A leucine on a helix of the target offered a hydrophobic foothold, with an arginine one turn behind it and a threonine one turn ahead. The target was a plasmid stabilization system protein from Pseudomonadota, and the binder was a nanobody. Every structure and binding effect here was computed rather than measured.

The target sequence: MRLLWRPSAEEDRRAIFLYIATDNIAAAEALDDRIASCARQLLDFPGSGREGRISNTRELVIPGTRYLIVYSASQETTEIIRVLHTAQKWPPDEDSPEN

The starting nanobody, numbered sequentially rather than by an antibody scheme: QVQLQESGGGLVQPGGSLRLSCAASGSILTKNNVGWYRQDPGKGRELVALIKVNGKTSYAGSVKGRFTISRDNAKNTVYLEMSSLKPEDTAVYYCNAFSVTMFGRLREFWGQGTQVTVSS

Structure prediction before any mutation:
Amino acid sequence: MRLLWRPSAEEDRRAIFLYIATDNIAAAEALDDRIASCARQLLDFPGSGREGRISNTRELVIPGTRYLIVYSASQETTEIIRVLHTAQKWPPDEDSPEN
Amino acid sequence: QVQLQESGGGLVQPGGSLRLSCAASGSILTKNNVGWYRQDPGKGRELVALIKVNGKTSYAGSVKGRFTISRDNAKNTVYLEMSSLKPEDTAVYYCNAFSVTMFGRLREFWGQGTQVTVSS
Repeated sequence: MRLLWRPSAEEDRRAIFLYIATDNIAAAEALDDRIASCARQLLDFPGSGREGRISNTRELVIPGTRYLIVYSASQETTEIIRVLHTAQKWPPDEDSPEN
Repeated sequence: QVQLQESGGGLVQPGGSLRLSCAASGSILTKNNVGWYRQDPGKGRELVALIKVNGKTSYAGSVKGRFTISRDNAKNTVYLEMSSLKPEDTAVYYCNAFSVTMFGRLREFWGQGTQVTVSS
């Protein structure tokens, strides 16, 4: 059973961390721990998210936050694809680099 | 080519003080949030202090009350003043300038690091 972080998801984690840290470093650390913890729980409970907006993905809202995890799960691997703010447009427009 | 450059590191006794400087060409340090990180060998980088573009500051609990981050816009320089230094503050210290949006668009620049060693 393996947990993989796609580079895009690692980039999302760092951006979220820095966004929160500009107001409160401890809060940024706590949120990042929550993101990591929820991702690890998907190893045991890969079906806990909803069917994702992109084919062959699932989405898990992180409880108590405005963030969600986009992931895929197979027999041997859970892959974290993105970590997004729930207000963020998803899937992205072709012409919108903000997504 | 734009780079951040840290200076001011060195060897200091426990209880001592140091001031680190981060300098950059152009307006990088005045147009961005700036953070100081530290890293022990074989570990990840820990953010210890941050100053926003608007001048507000934030600190990790491990350094609050002992470290002060400040910005001198005229010199395009950010400082980390460290006092009451402990052996556990020993690390390479890095300056990081960044801008980020709520939706995760991140732009950042890193320096090369400066060694701080707190030892008897």

That leucine was the target's L18. The nanobody's CDR3 covered it and reached toward the target's H85 and Q88, while CDR2 met the helix end and following loop, from A21 to I25. All mutations were in the nanobody, each design building on the best so far, the parent sequence.

We began with N33S and V100T. N33, in CDR1, grazed the target's T22, and V100, in CDR3, rested against its A15, L18 and Y19. The takeaway was that predicted binding deteriorated. S33 still grazed T22, but T100 lost A15, perhaps because a hydroxyl suited that greasy patch less than a methyl.

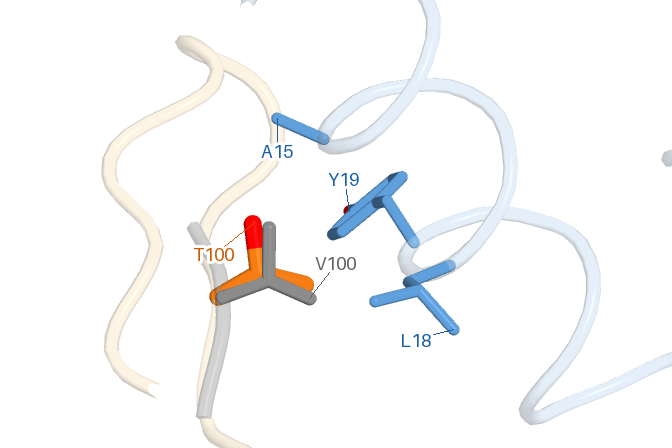
V100T beside the target's A15, L18 and Y19, with the old side chain gray, the new one orange and target residues blue. Here and below, any dashes link polar atoms that lie close in one sampled model; some don't hold up in repeat predictions, and the text doesn't count them.

Next came F98L and F103Y in CDR3. F98 lay on the target's L18 and T22; F103 lay on H85, A87 and Q88, and its backbone hydrogen-bonded to Q88. With both mutations present, the modelled hold loosened greatly. No reliable pose emerged, so either the lost ring or the added hydroxyl could have been responsible.

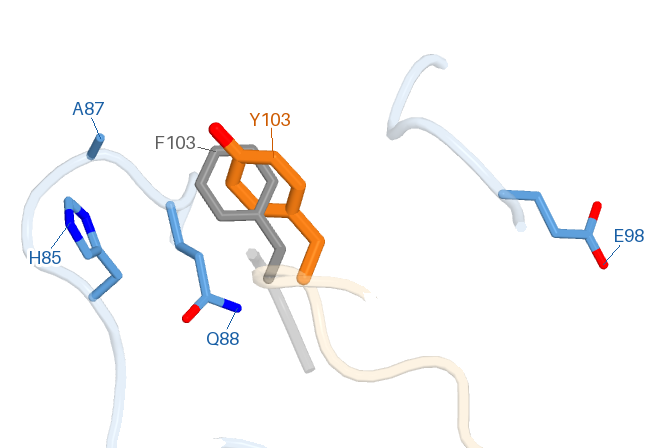
F103Y with the target's H85, A87, Q88 and E98.

F98M and V100I changed two residues that shared the target's L18. Of note, predicted affinity fell sharply. The complex could not be modelled with confidence. Both replacements were hydrophobic, which suggested that shape mattered too.

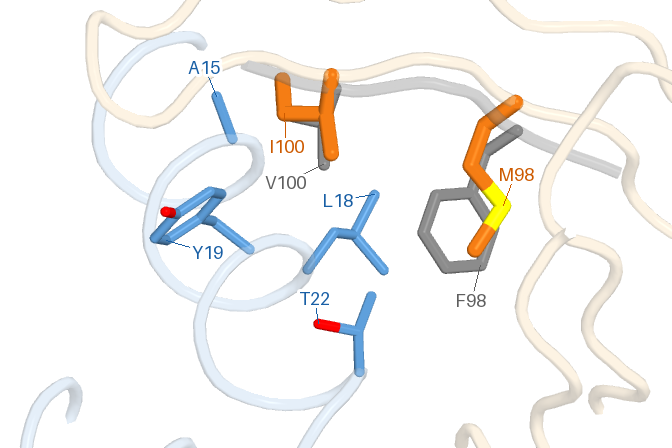
V100I and F98M with the target's A15, L18, Y19 and T22.

L50D replaced a CDR2 leucine touching the target's A21 and T22, while T101R replaced a CDR3 threonine that brushed Y19. The upshot was much poorer predicted binding. The binder found no dependable placement, possibly because burying a carboxylate against nonpolar groups was costly.

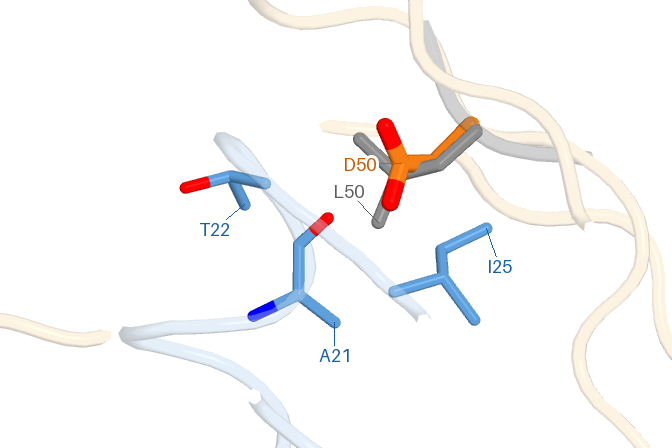
L50D with the target's A21, T22 and I25.

L50P, F98E and F103I together altered contacts with the target's A21, T22, L18 and the H85 region. Given these three, the computed grip weakened drastically. The pose was unresolved, and with two rings and a leucine gone, no single cause stood out.

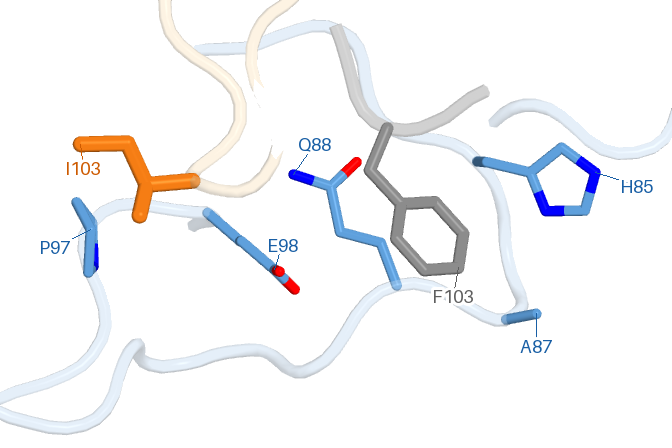
F103I laid onto the parent's pose, with the target's H85, A87, Q88, P97 and E98.

Then came S58I and R105L. S58, in CDR2, touched the target's I25 and hydrogen-bonded to its backbone; R105, in CDR3, leaned on P97 and E98. For this pair, predicted affinity improved. I58 spread across T22, D23, N24 and I25, while L105 had no lasting contact. Broader packing may have outweighed the lost hydrogen bond. This became the parent sequence.

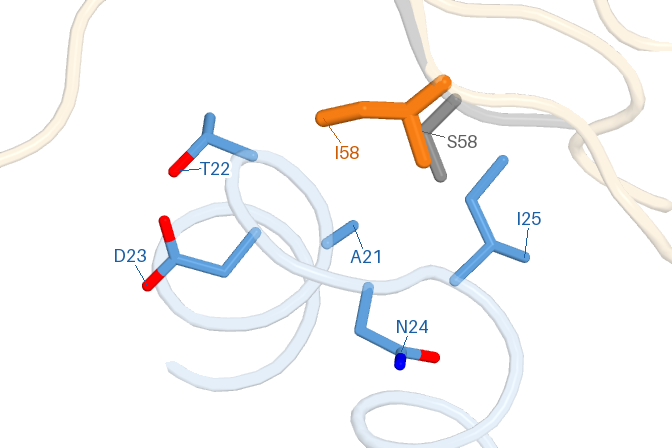
S58I with the target's A21 through I25.

L50S and I58L changed two residues covering the target's A21 to I25, and M102T changed a CDR3 methionine lying on Y19 and H85. The result was a steep decline in predicted binding. No trustworthy pose remained; shortening two hydrophobic side chains plausibly removed too much packing.

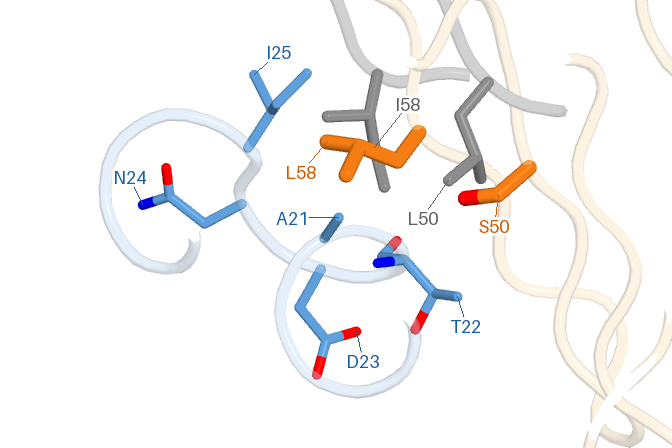
I58L and L50S with the target's A21 through I25.

K52S shortened a CDR2 lysine resting on the target's T22, and F103W enlarged the ring beside H85, A87 and Q88. With these in place, the modelled hold loosened. S52 hardly reached T22, and W103 kept A87 and Q88 but lost H85. The binder's K56 picked up D23, yet its L47 left F17 and I25 and its L50 left A21, suggesting the nanobody had shifted.

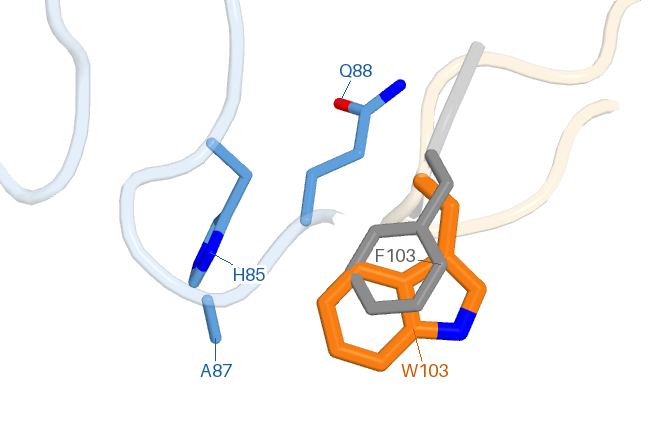
F103W with the target's H85, A87 and Q88.

L50D returned, now with L105P. L50 had covered the target's A21 and T22, whereas L105 had no regular partner. Here predicted affinity dropped heavily. No credible pose formed. The aspartate was again a suspect, although proline could also have distorted CDR3.

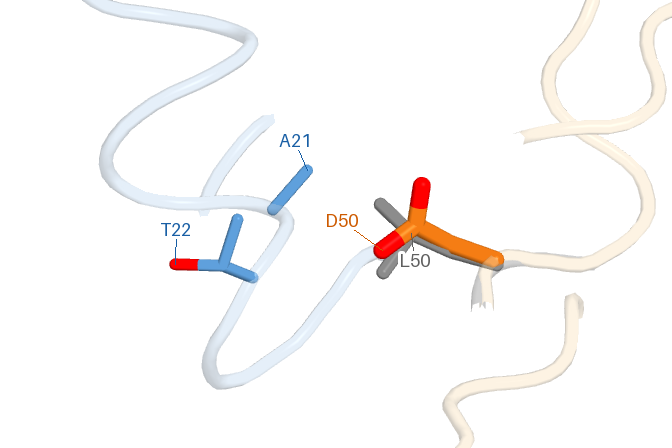
L50D laid onto the parent's pose, with the target's A21 and T22.

N96Y and L106F both added rings to CDR3. N96 skimmed the target's R14, and L106 lay against R14, A15 and L18. The takeaway was that predicted binding improved. Y96 settled on L18, F106 lost steady contact, and L105 moved onto A15 and L18. The binder's Y37 and W110 let go of R14, and F103 left H85. Repacking around L18 probably outweighed those losses, and both mutations entered the parent sequence.

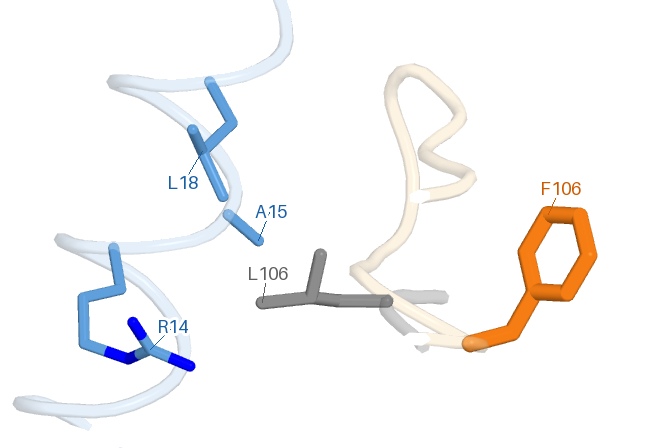
L106F with the target's R14, A15 and L18.

I58F, Y59R and F98A followed. I58 spanned the target's T22 to I25, Y59 just reached I25, and F98 covered L18 and T22. Once all three were present, the computed hold slackened greatly. The pose became uncertain, perhaps because alanine left a hollow over L18.

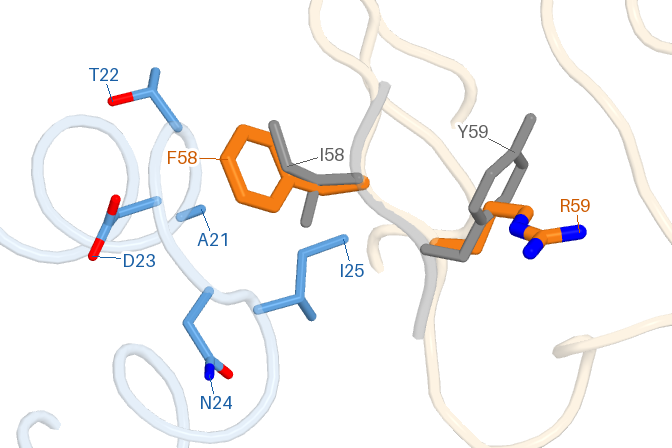
I58F and Y59R laid onto the parent's pose, with the target's A21 through I25.

L50F and I58M reshaped the CDR2 pair facing the target's A21 to I25. Of note, predicted affinity weakened. F50 added I25 to its contacts and the binder's K52 hydrogen-bonded to the T22 backbone, but M58 kept only D23 and I25. The larger ring may have crowded its neighbour.

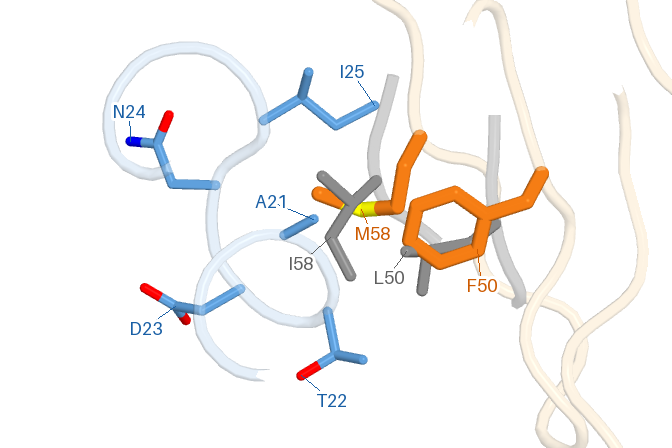
I58M and L50F with the target's A21 through I25.

F103N removed the ring on the target's Q88, and L105M replaced the leucine on A15 and L18. The upshot was far weaker predicted binding. No convincing pose was found. A small amide seemed a poor substitute for a ring, though the methionine could have contributed.

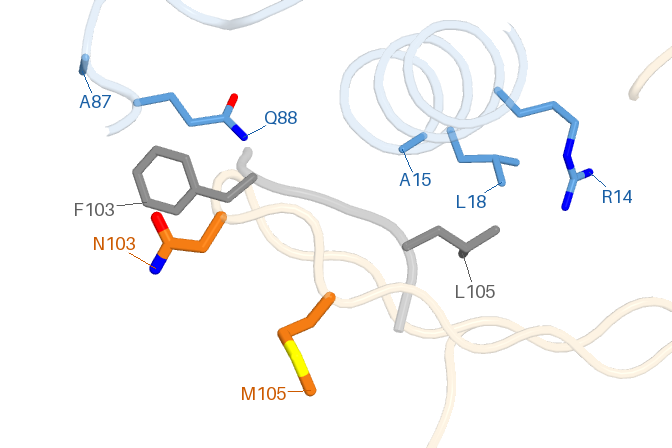
L105M and F103N laid onto the parent's pose, with the target's R14, A15, L18, A87 and Q88.

Y59K changed a residue at the fringe of the target's I25, and M102L changed the one on Y19 and H85. With this pair, the modelled hold stayed about the same. Both new residues kept the old contacts, so leucine apparently could stand in for methionine. The parent sequence was retained.

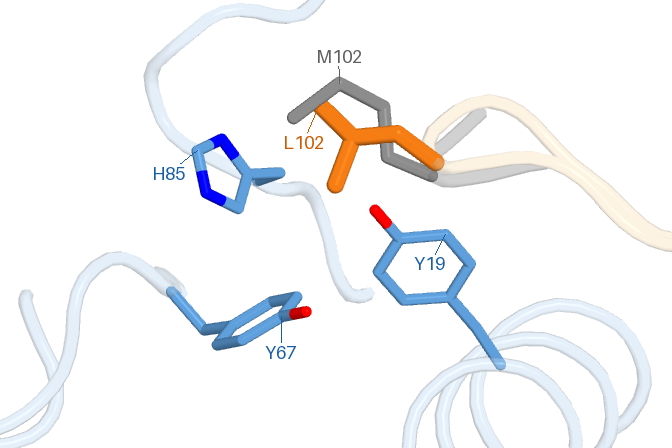
M102L with the target's Y19, Y67 and H85.

F98P, F103Y and L105N altered CDR3 contacts with the target's L18, T22, Q88 and A15. For this set, predicted affinity fell a long way. The binder had no reliable position, plausibly because L18 lost two hydrophobic partners together.

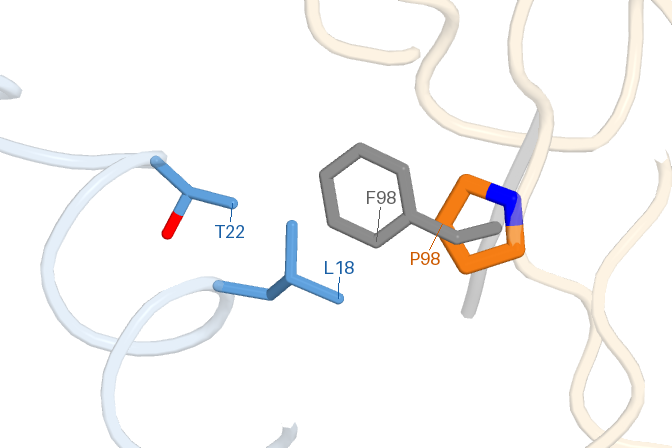
F98P laid onto the parent's pose, with the target's L18 and T22.

T57A changed a CDR2 residue without a steady partner, I58S restored serine opposite the target's T22 to I25, and M102R put a charge beside Y19 and H85. The takeaway was that predicted binding held roughly steady. A57 stayed clear, S58 hydrogen-bonded to the A21 backbone, R102 kept both contacts, and the binder's K52 formed a salt bridge with D23. Polar bonds may have compensated for lost packing. The parent sequence stood.

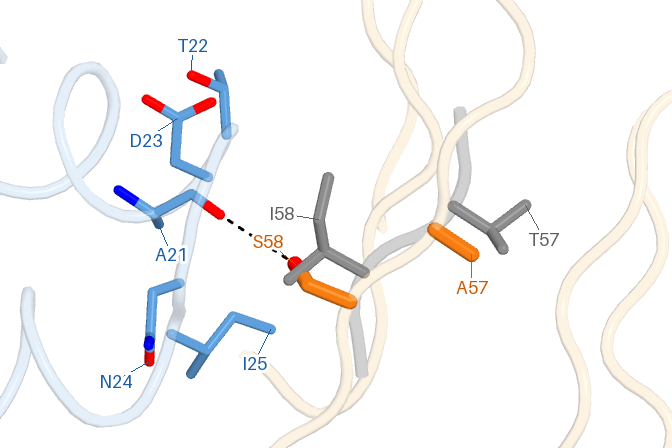
I58S and T57A with the target's A21 through I25.

G104V, F106L and E108D all lay in CDR3. G104 brushed the target's A15, F106 had no stable contact, and E108 formed a salt bridge with R14. With these mutations, the modelled hold tightened. V104 still only brushed A15, L106 stayed clear, and D108 gave up the salt bridge, while F103 regained H85. These contacts did not clearly explain the gain, but all three mutations were kept.

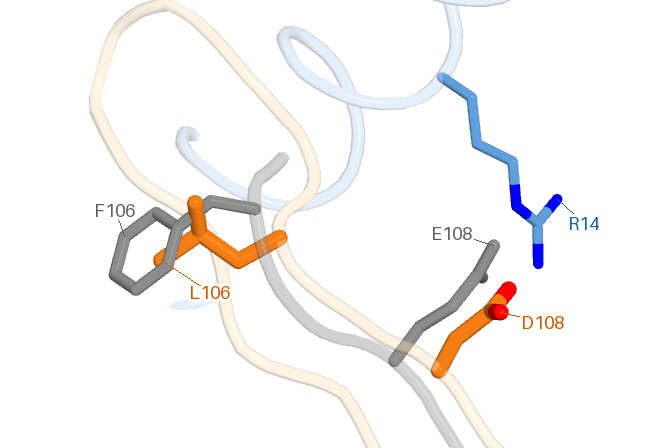
E108D and F106L with the target's R14.

That design was the best overall, predicted to bind far better than the start and with a confidently modelled interface. It carried S58I, N96Y, G104V, R105L and E108D, with position 106 back to leucine.

The final sequence: QVQLQESGGGLVQPGGSLRLSCAASGSILTKNNVGWYRQDPGKGRELVALIKVNGKTIYAGSVKGRFTISRDNAKNTVYLEMSSLKPEDTAVYYCYAFSVTMFVLLRDFWGQGTQVTVSS

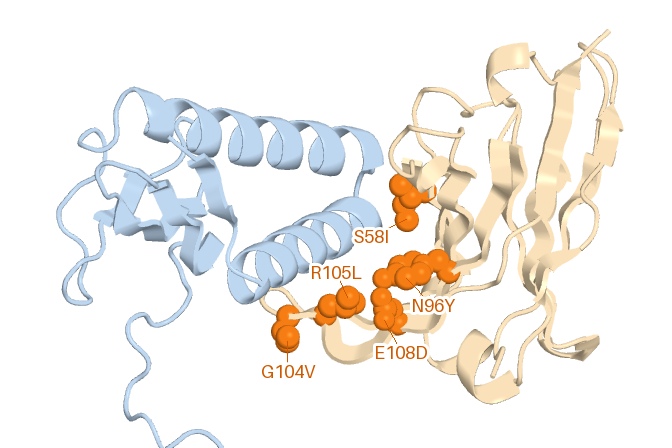
The final complex, with the target pale blue, the binder pale orange and side chains that differ from the start as orange spheres.

So what did this target want? The predictions favored a hydrophobic cover over its L18, made of the binder's Y96, F98, V100 and L105, with Y96 also hydrogen-bonding to R14. They favored phenylalanine at 103 against the target's H85 and Q88, and leucine at 50 against A21 and T22, with framework L47 on F17 and I25. Binder position 102 accepted methionine, leucine or arginine beside Y19. At 58, isoleucine packed broadly, though serine sufficed in one combination. The salt bridge from 108 to the target's R14 appeared dispensable.

The predictions argued against polar residues or proline at binder position 50, and against replacing F98, V100 or F103, even conservatively. Every design that did so fared worse, although each carried other mutations, so the blame on any one position remained an inference.